The target was a 5-hydroxyisourate hydrolase from Actinocorallia, or possibly one domain of it: MSITIKVVDTVQGRPARDIPARLDAYDGTTWGPVGEDVTDAAGRIAFDAPGDGPFRARLGVGQYFRSAFPEVQVIFDPAAGRSLHVHIAPHAYSAAVVAE

The starting binder was a 125-residue nanobody: QVQLVESGGGSVQAGGSLRLSCVASGDTSSIFNMGWFRQAPGKEREGVAALNTRNGYTYYADSVKGRFTVSLDNAKNTVYLQMNSLKPEDTALYYCAASSRILFYGEFFTDYDYWGQGTQVTVSA

The predicted pose of the binder on its target:
Amino acid sequence: MSITIKVVDTVQGRPARDIPARLDAYDGTTWGPVGEDVTDAAGRIAFDAPGDGPFRARLGVGQYFRSAFPEVQVIFDPAAGRSLHVHIAPHAYSAAVVAE
Amino acid sequence: QVQLVESGGGSVQAGGSLRLSCVASGDTSSIFNMGWFRQAPGKEREGVAALNTRNGYTYYADSVKGRFTVSLDNAKNTVYLQMNSLKPEDTALYYCAASSRILFYGEFFTDYDYWGQGTQVTVSA
């Protein structure tokens, strides 16, 4: 299935480009790699992921700016939505799973 | 395949400076991280400095922070290590390394696929 991650810099109110990201899929026993890349100019990455999840997104927020979170990890269920929206600031973040 | 060739090693007195170079050749478009490692006689090889080639992020071992600077010239496929305020304990064989993986917190000195031959740095008291 297609999994999309979007990262937004809430300090500047714009897409967070060049955020390193890794996606893993759970197979019922262990986490396996799906792929890795950096966010594009729109702050987006897409992966073609096997199975029905759950998935784990690993985001290198500390490489984008100085952050209290050198990285952010989010485990999510694709049944609730296949788009993960992450909003980042130096001392806070939020994550939402969005349908479509 | 990626090949890495270091240069710039030598002998210097404590407090001196050296600049190491590492030229990458081959399929360099697949490289996401480059770094410098060192191994002193009788010691384990340790990470010194690392750089993400896509976003320019740098990470340093605590022992060299503030004294060493890693940088990349993408046009020349060359990574540099500027070493200032050198101490006798910096004496080691210095290796350039490259990774085809994006490295995250706690991984900056692991999972390197390609290695150079090493260049000797000797710092006398």

Residues are numbered sequentially along each chain, without an antibody numbering scheme. All structures and binding effects described here were computed, and none was tested by experiment.

The site on the target comprised strand residues D18, P20, A21, R22, E36, D37, V38, R58 and L59, helix residues G62 and Q63, and loop residues G60 and E71. The nanobody approached it with CDR2 and CDR3. Each mutant was made from, and compared with, the best design so far, here called the reference.

## N55L, F104Q and Y105K

The model suggested that N55L, F104Q and Y105K together left affinity far lower than before. In the reference, N55 of CDR2 hydrogen-bonded to target Q63. In CDR3, F104 lay against target P20, A21, R22, R58, L59 and G60, and Y105 against target P70. The mutant could not be placed reliably on the target. It had given up a polar group and both aromatic rings, and any of these losses could have been responsible.

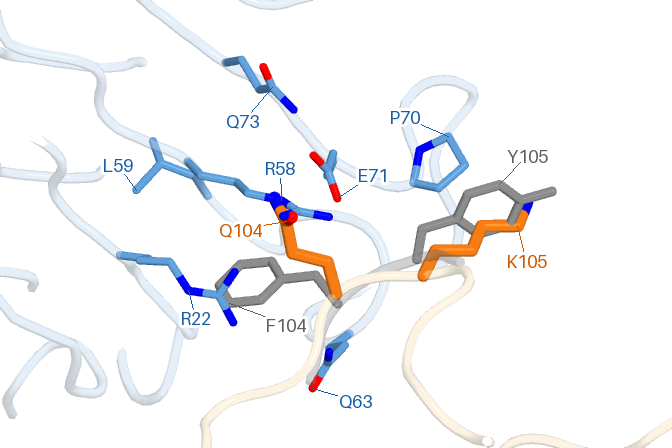
F104Q and Y105K, laid onto the earlier pose near target R22, R58 and P70, with old side chains gray, new ones orange and target residues blue. Here and below, any dashes link polar atoms that lie close in one sampled model; the text follows the consensus of the predictions, so the two can differ.

## Y57I and R101Y

According to the model, Y57I with R101Y likely diminished binding severely. Y57 of CDR2 had rested on target Q63, while R101 of CDR3 only grazed target E36. No dependable pose emerged. Isoleucine lacks a flat face to lay against a glutamine, and tyrosine lacks the positive charge that suits a nearby glutamate, so either swap was a plausible cause.

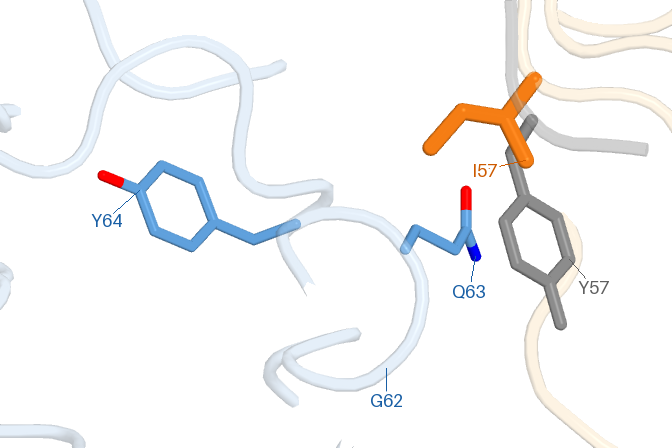
Y57I beside target G62, Q63 and Y64.

## N52K, F104R and Y105W

Set against the reference, the N52K, F104R and Y105W mutant was predicted to bind far less well. Its position on the target was uncertain. The swaps replaced N52, a CDR2 hydrogen-bond partner of target Q63, and enlarged the ring that had met target P70. They also put a positive charge where F104 had touched target R22 and R58, which may have caused repulsion.

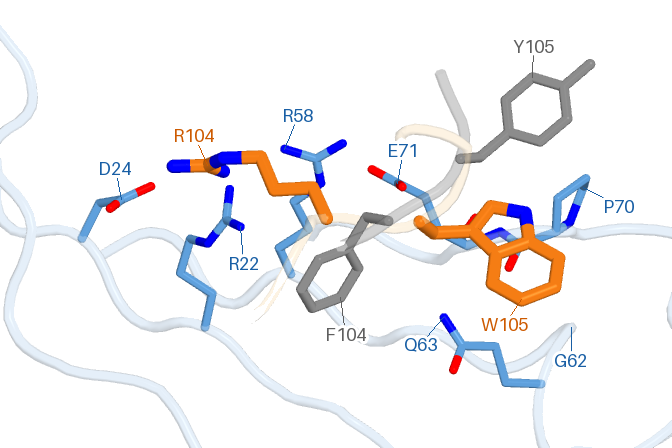
F104R and Y105W, laid onto the earlier pose near target R22, R58 and P70.

## Y57V and L103F

For Y57V with L103F, computed affinity was far lower than that of the reference. The model found no convincing arrangement of the complex. Both binder positions had met target Q63, Y57 by resting against it and L103 of CDR3 through a backbone hydrogen bond. Valine may have been too short to replace the ring, or phenylalanine may have displaced the loop backbone.

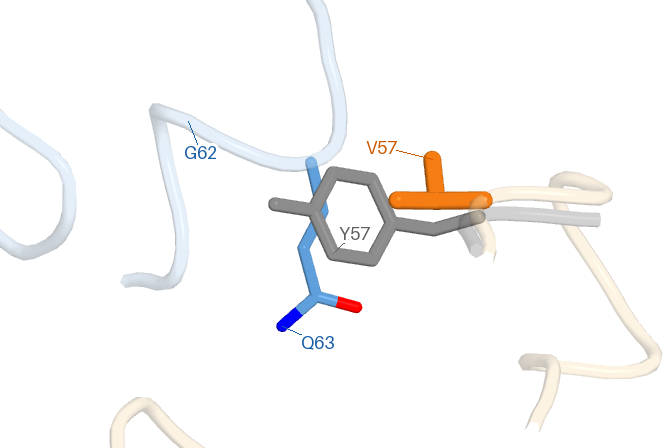
Y57V beside target G62 and Q63.

## S100P, F104P and E107S

Put simply, S100P, F104P and E107S were expected to make the nanobody hold the target far less tightly. All lay in CDR3, where S100 had brushed target E36 and E107 had formed salt bridges with target R22 and R58. The mutant, which had no reliable pose, lacked both that negative charge and the broad contact of F104. The prolines may also have distorted the loop.

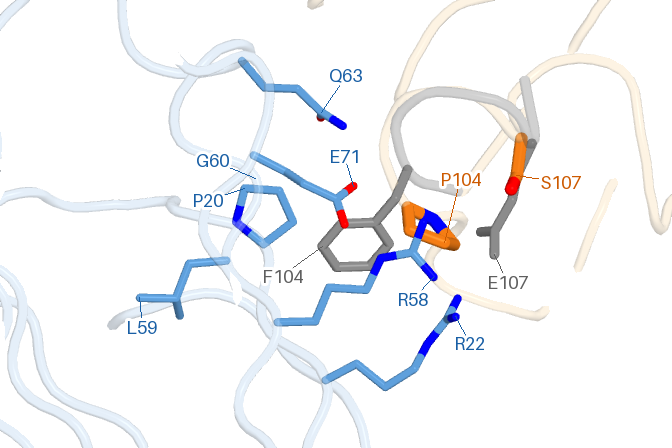
F104P and E107S, laid onto the earlier pose near target P20, R22 and R58.

## F109L

Introduced into the reference, F109L did not appreciably alter predicted binding. Neither phenylalanine nor leucine at this CDR3 position kept a lasting contact with the target, consistent with tolerance of a smaller hydrophobic side chain. The swap was not carried forward at this stage.

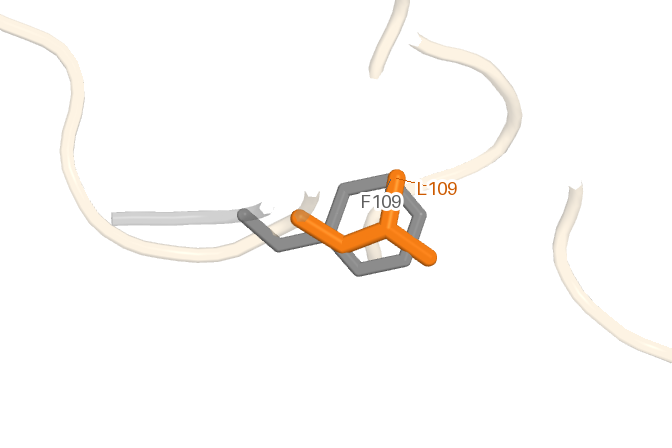
F109L, with no target residue close enough to be drawn.

## Y57F and E107Y

The model suggested that Y57F with E107Y left affinity lower than before. The binding pose was unresolved. Y57F kept the ring that had met target Q63 and removed only its hydroxyl, whereas E107Y removed the charge paired with target R22 and R58. The latter was the more drastic chemical change, although the pair could not be separated.

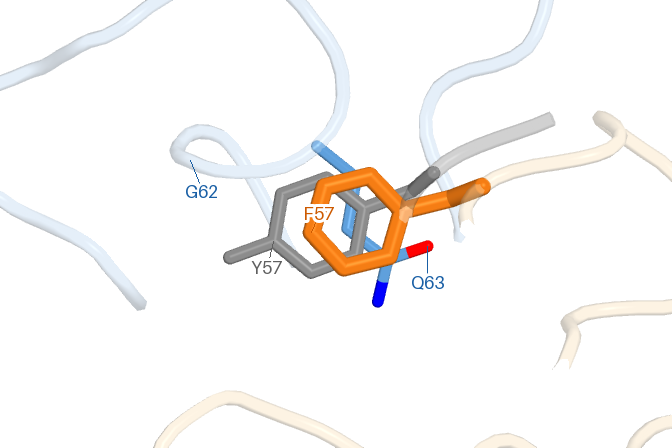
Y57F beside target G62 and Q63.

## N52R

From what the model said, N52R likely diminished binding. This lone swap replaced a compact amide, hydrogen-bonded to target Q63, with a long, positively charged side chain, and no trustworthy pose remained. Together with the earlier mutant containing N52K, it suggested that long basic residues fitted poorly here.

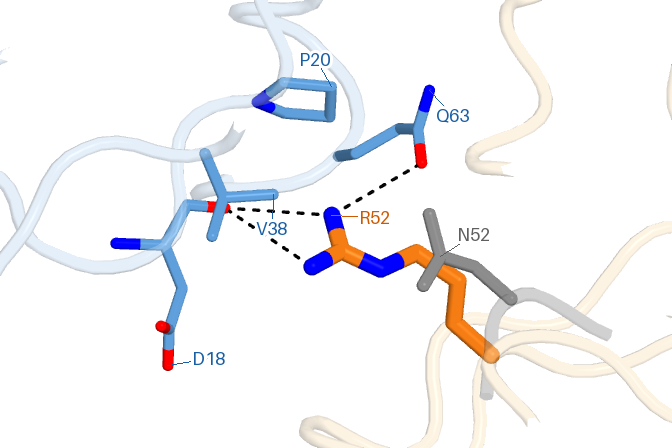
N52R among target D18, P20, V38 and Q63.

## Y57H and F104V

The Y57H and F104V mutant was compared with the reference, and its predicted binding was far inferior. The model could not settle its placement. Histidine offered target Q63 a smaller, more polar ring. Valine remained hydrophobic but probably could not span the surface from target P20 to G60 as F104 had. The share of each swap was unknown.

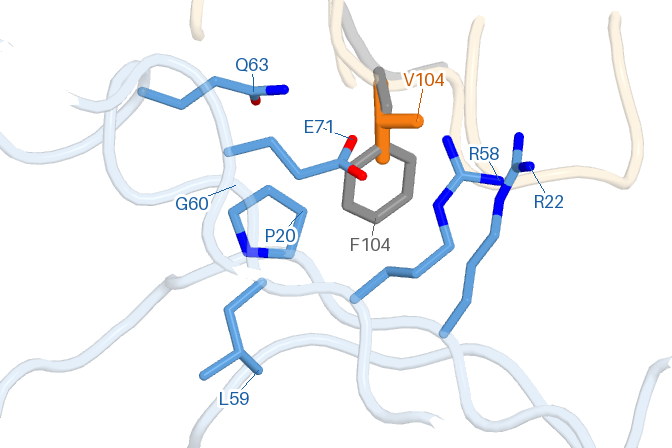
F104V near target P20, R22, R58, L59 and G60.

## N55S and L103S

With N55S and L103S, computed affinity was similar to that of the reference. S55 lay against target D18 instead of hydrogen-bonding to target Q63. S103 kept the backbone hydrogen bond to Q63, which evidently did not require a leucine side chain. Elsewhere, binder N52 lost its bond to Q63 and binder E107 its salt bridge to target R22, so these links appeared dispensable in this mutant. The reference was retained.

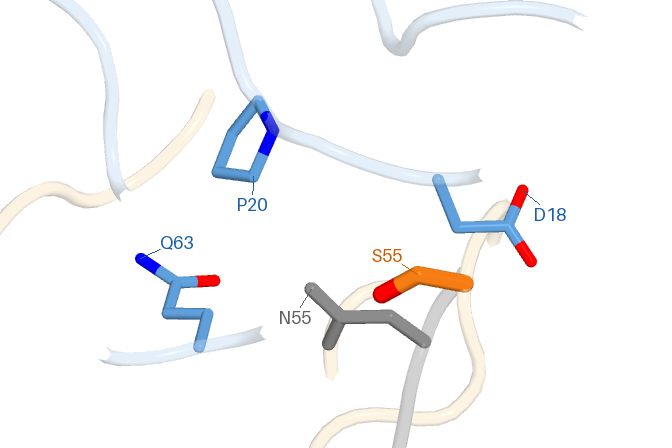
N55S near target D18, P20 and Q63.

## F32H

In plain terms, F32H was predicted to make the nanobody bind more tightly. The mutant became the reference. Neither the old nor the new ring at this CDR1 position touched the target consistently, so the contacts did not explain the gain. An indirect effect on the neighboring loops was possible.

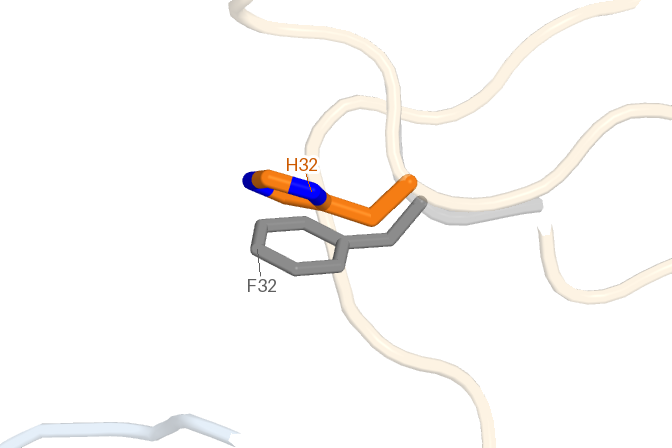
F32H, with no target residue near enough to be shown.

## N55T, Y57F and I102P

Swapped into the reference, N55T, Y57F and I102P boosted predicted binding, and all were carried forward. In the F32H model, binder N55 had touched target D18 and hydrogen-bonded to its backbone and to target Q63. T55 lay against both residues and bonded to the Q63 backbone. F57 kept the contact with Q63 and extended it to target G62.

In CDR3, P102 preserved the contacts of I102 with target P20 and D37 and its backbone hydrogen bond to target R22, while trading target E36 for V38. Binder H32 now reached V38 too, and binder R54 moved to target D18, giving up V38 and a salt bridge with D37. Proline may have stiffened the loop in a suitable shape, but no single swap could be credited.

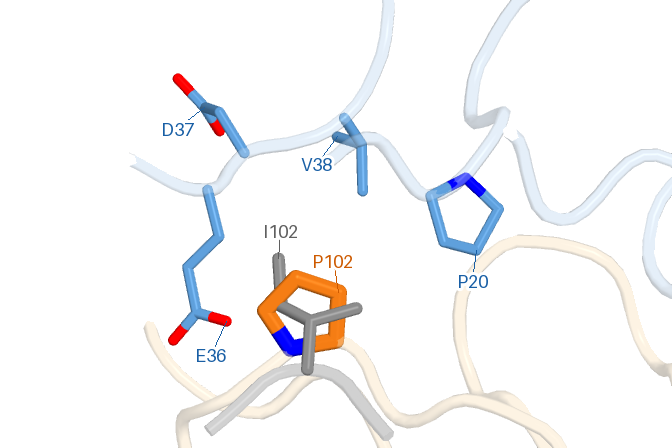
I102P against target P20, E36, D37 and V38.

## P102A, L103N and F104Y

The model suggested that P102A, L103N and F104Y left affinity far below that of the reference. No secure pose was obtained. This CDR3 stretch had made backbone hydrogen bonds to target R22 and Q63, and the contact of F104 now extended to target E71. Alanine may have loosened the loop, or the tyrosine hydroxyl may have crowded that surface. A polar residue at binder position 103 was a less obvious cause, since serine had been tolerated.

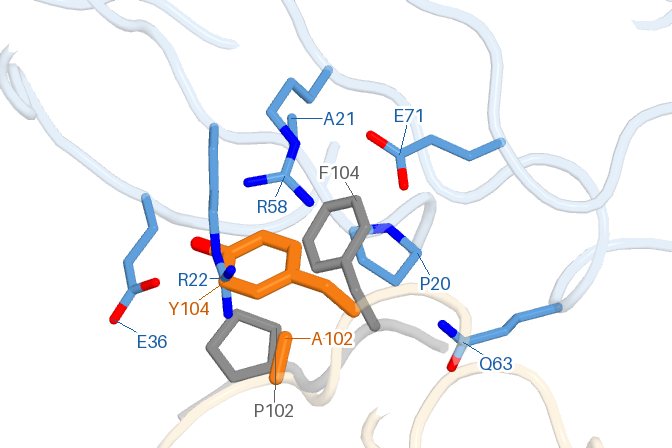
F104Y and P102A, laid onto the earlier pose near target P20, R22, E36 and R58.

## F108V

By the model's estimate, F108V likely diminished binding greatly. F108 of CDR3 had lain against target Q63, which valine scarcely reached. Binder T55 lost target D18, and binder F57 moved from target G62 and Q63 to F65 and R66. A new hydrogen bond from binder N33 to Q63 did not compensate. The large ring therefore seemed to hold the surrounding interface in register.

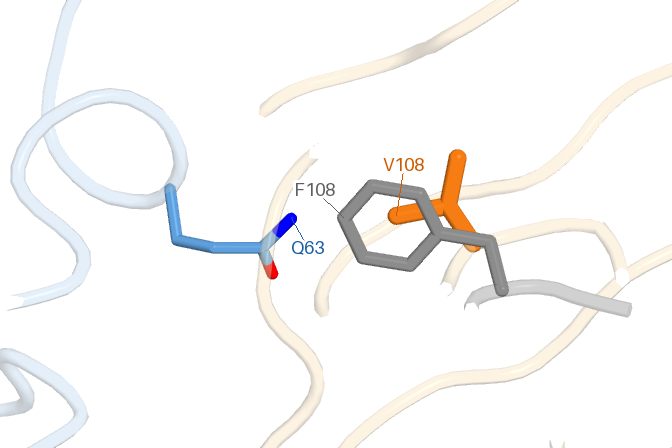
F108V beside target Q63.

## R54P and R101F

Set against the reference, the R54P and R101F mutant showed far inferior modelled binding. R54 of CDR2 had touched target D18, and R101 had by now formed a salt bridge with target E36, despite lying near the like charge of target R22. The mutant had no well-defined pose. Removing positive charges beside acidic residues may have been costly, as may placing proline in CDR2.

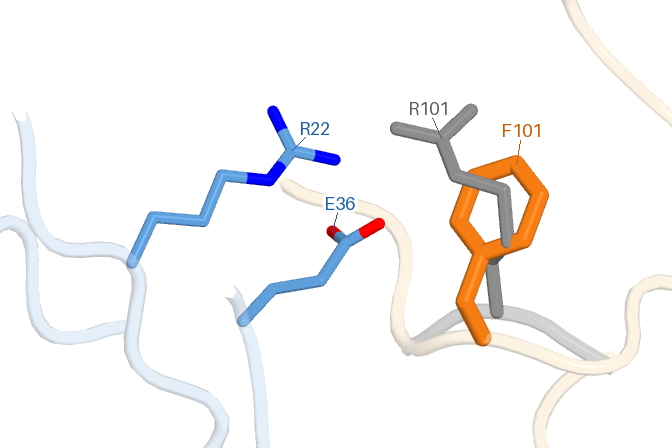
R101F near target R22 and E36.

## N33V and F109L

For N33V with F109L, predicted affinity was higher than that of the reference, and both swaps were kept. Neither binder position made persistent contact with the target before or after, leaving the gain unexplained by contacts. F109L alone had been neutral, which pointed tentatively to N33V in CDR1, although that comparison had used an earlier reference.

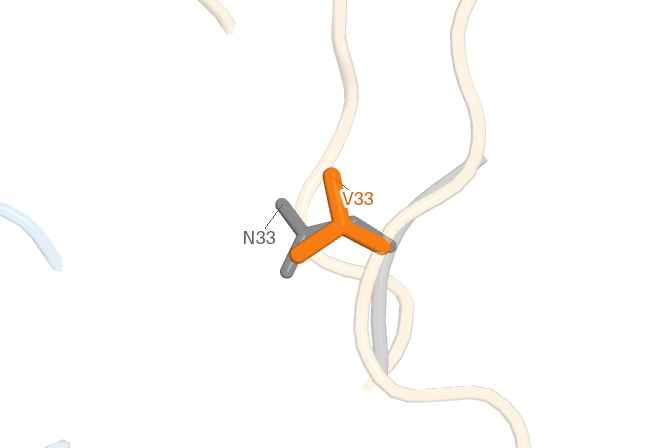
N33V, with no target residue within drawing range.

## The resulting design and its interface

The best design overall carried F32H, N33V, N55T, Y57F, I102P and F109L: QVQLVESGGGSVQAGGSLRLSCVASGDTSSIHVMGWFRQAPGKEREGVAALNTRTGFTYYADSVKGRFTVSLDNAKNTVYLQMNSLKPEDTALYYCAASSRPLFYGEFLTDYDYWGQGTQVTVSA

It was predicted to bind far better than the starting nanobody, and its interface was modelled with confidence.

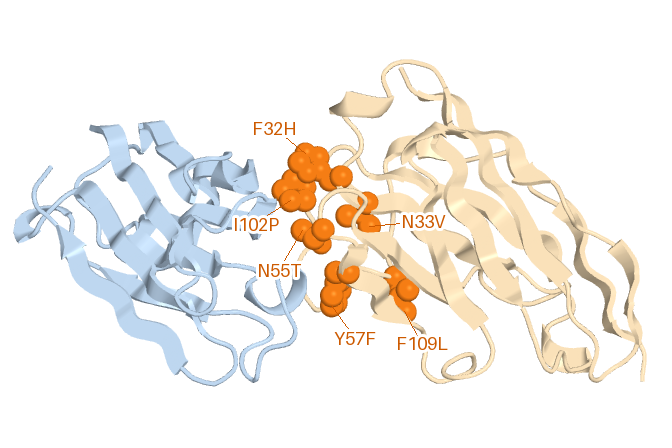
The whole final complex, with the target pale blue, the binder pale orange and side chains that differ from the start as orange spheres.

The predictions favored a binder that surrounded target Q63. Binder N52 and T55 and the backbone of L103 supplied hydrogen bonds, while the rings of F57 and F108 lay against it. Lone swaps argued against a long basic residue at position 52 and a small one at 108. Phenylalanine was also favored at binder position 104, covering target P20 to R22, R58 to G60 and E71. Every mutant that replaced it fared far worse, though each carried other swaps.

Around these contacts, the models favored complementary charges, with binder R101 facing target E36, E107 facing target R22, and R54 beside target D18. Binder P102 suited the surface at target P20, E36 and D37, and H32 finally rested on target V38. Positions 55, 103 and 109 allowed some variation. On this computed evidence, the changes to avoid were losing the aromatic rings at 57, 104 and 108 and, less certainly, removing the charges at 101 and 107.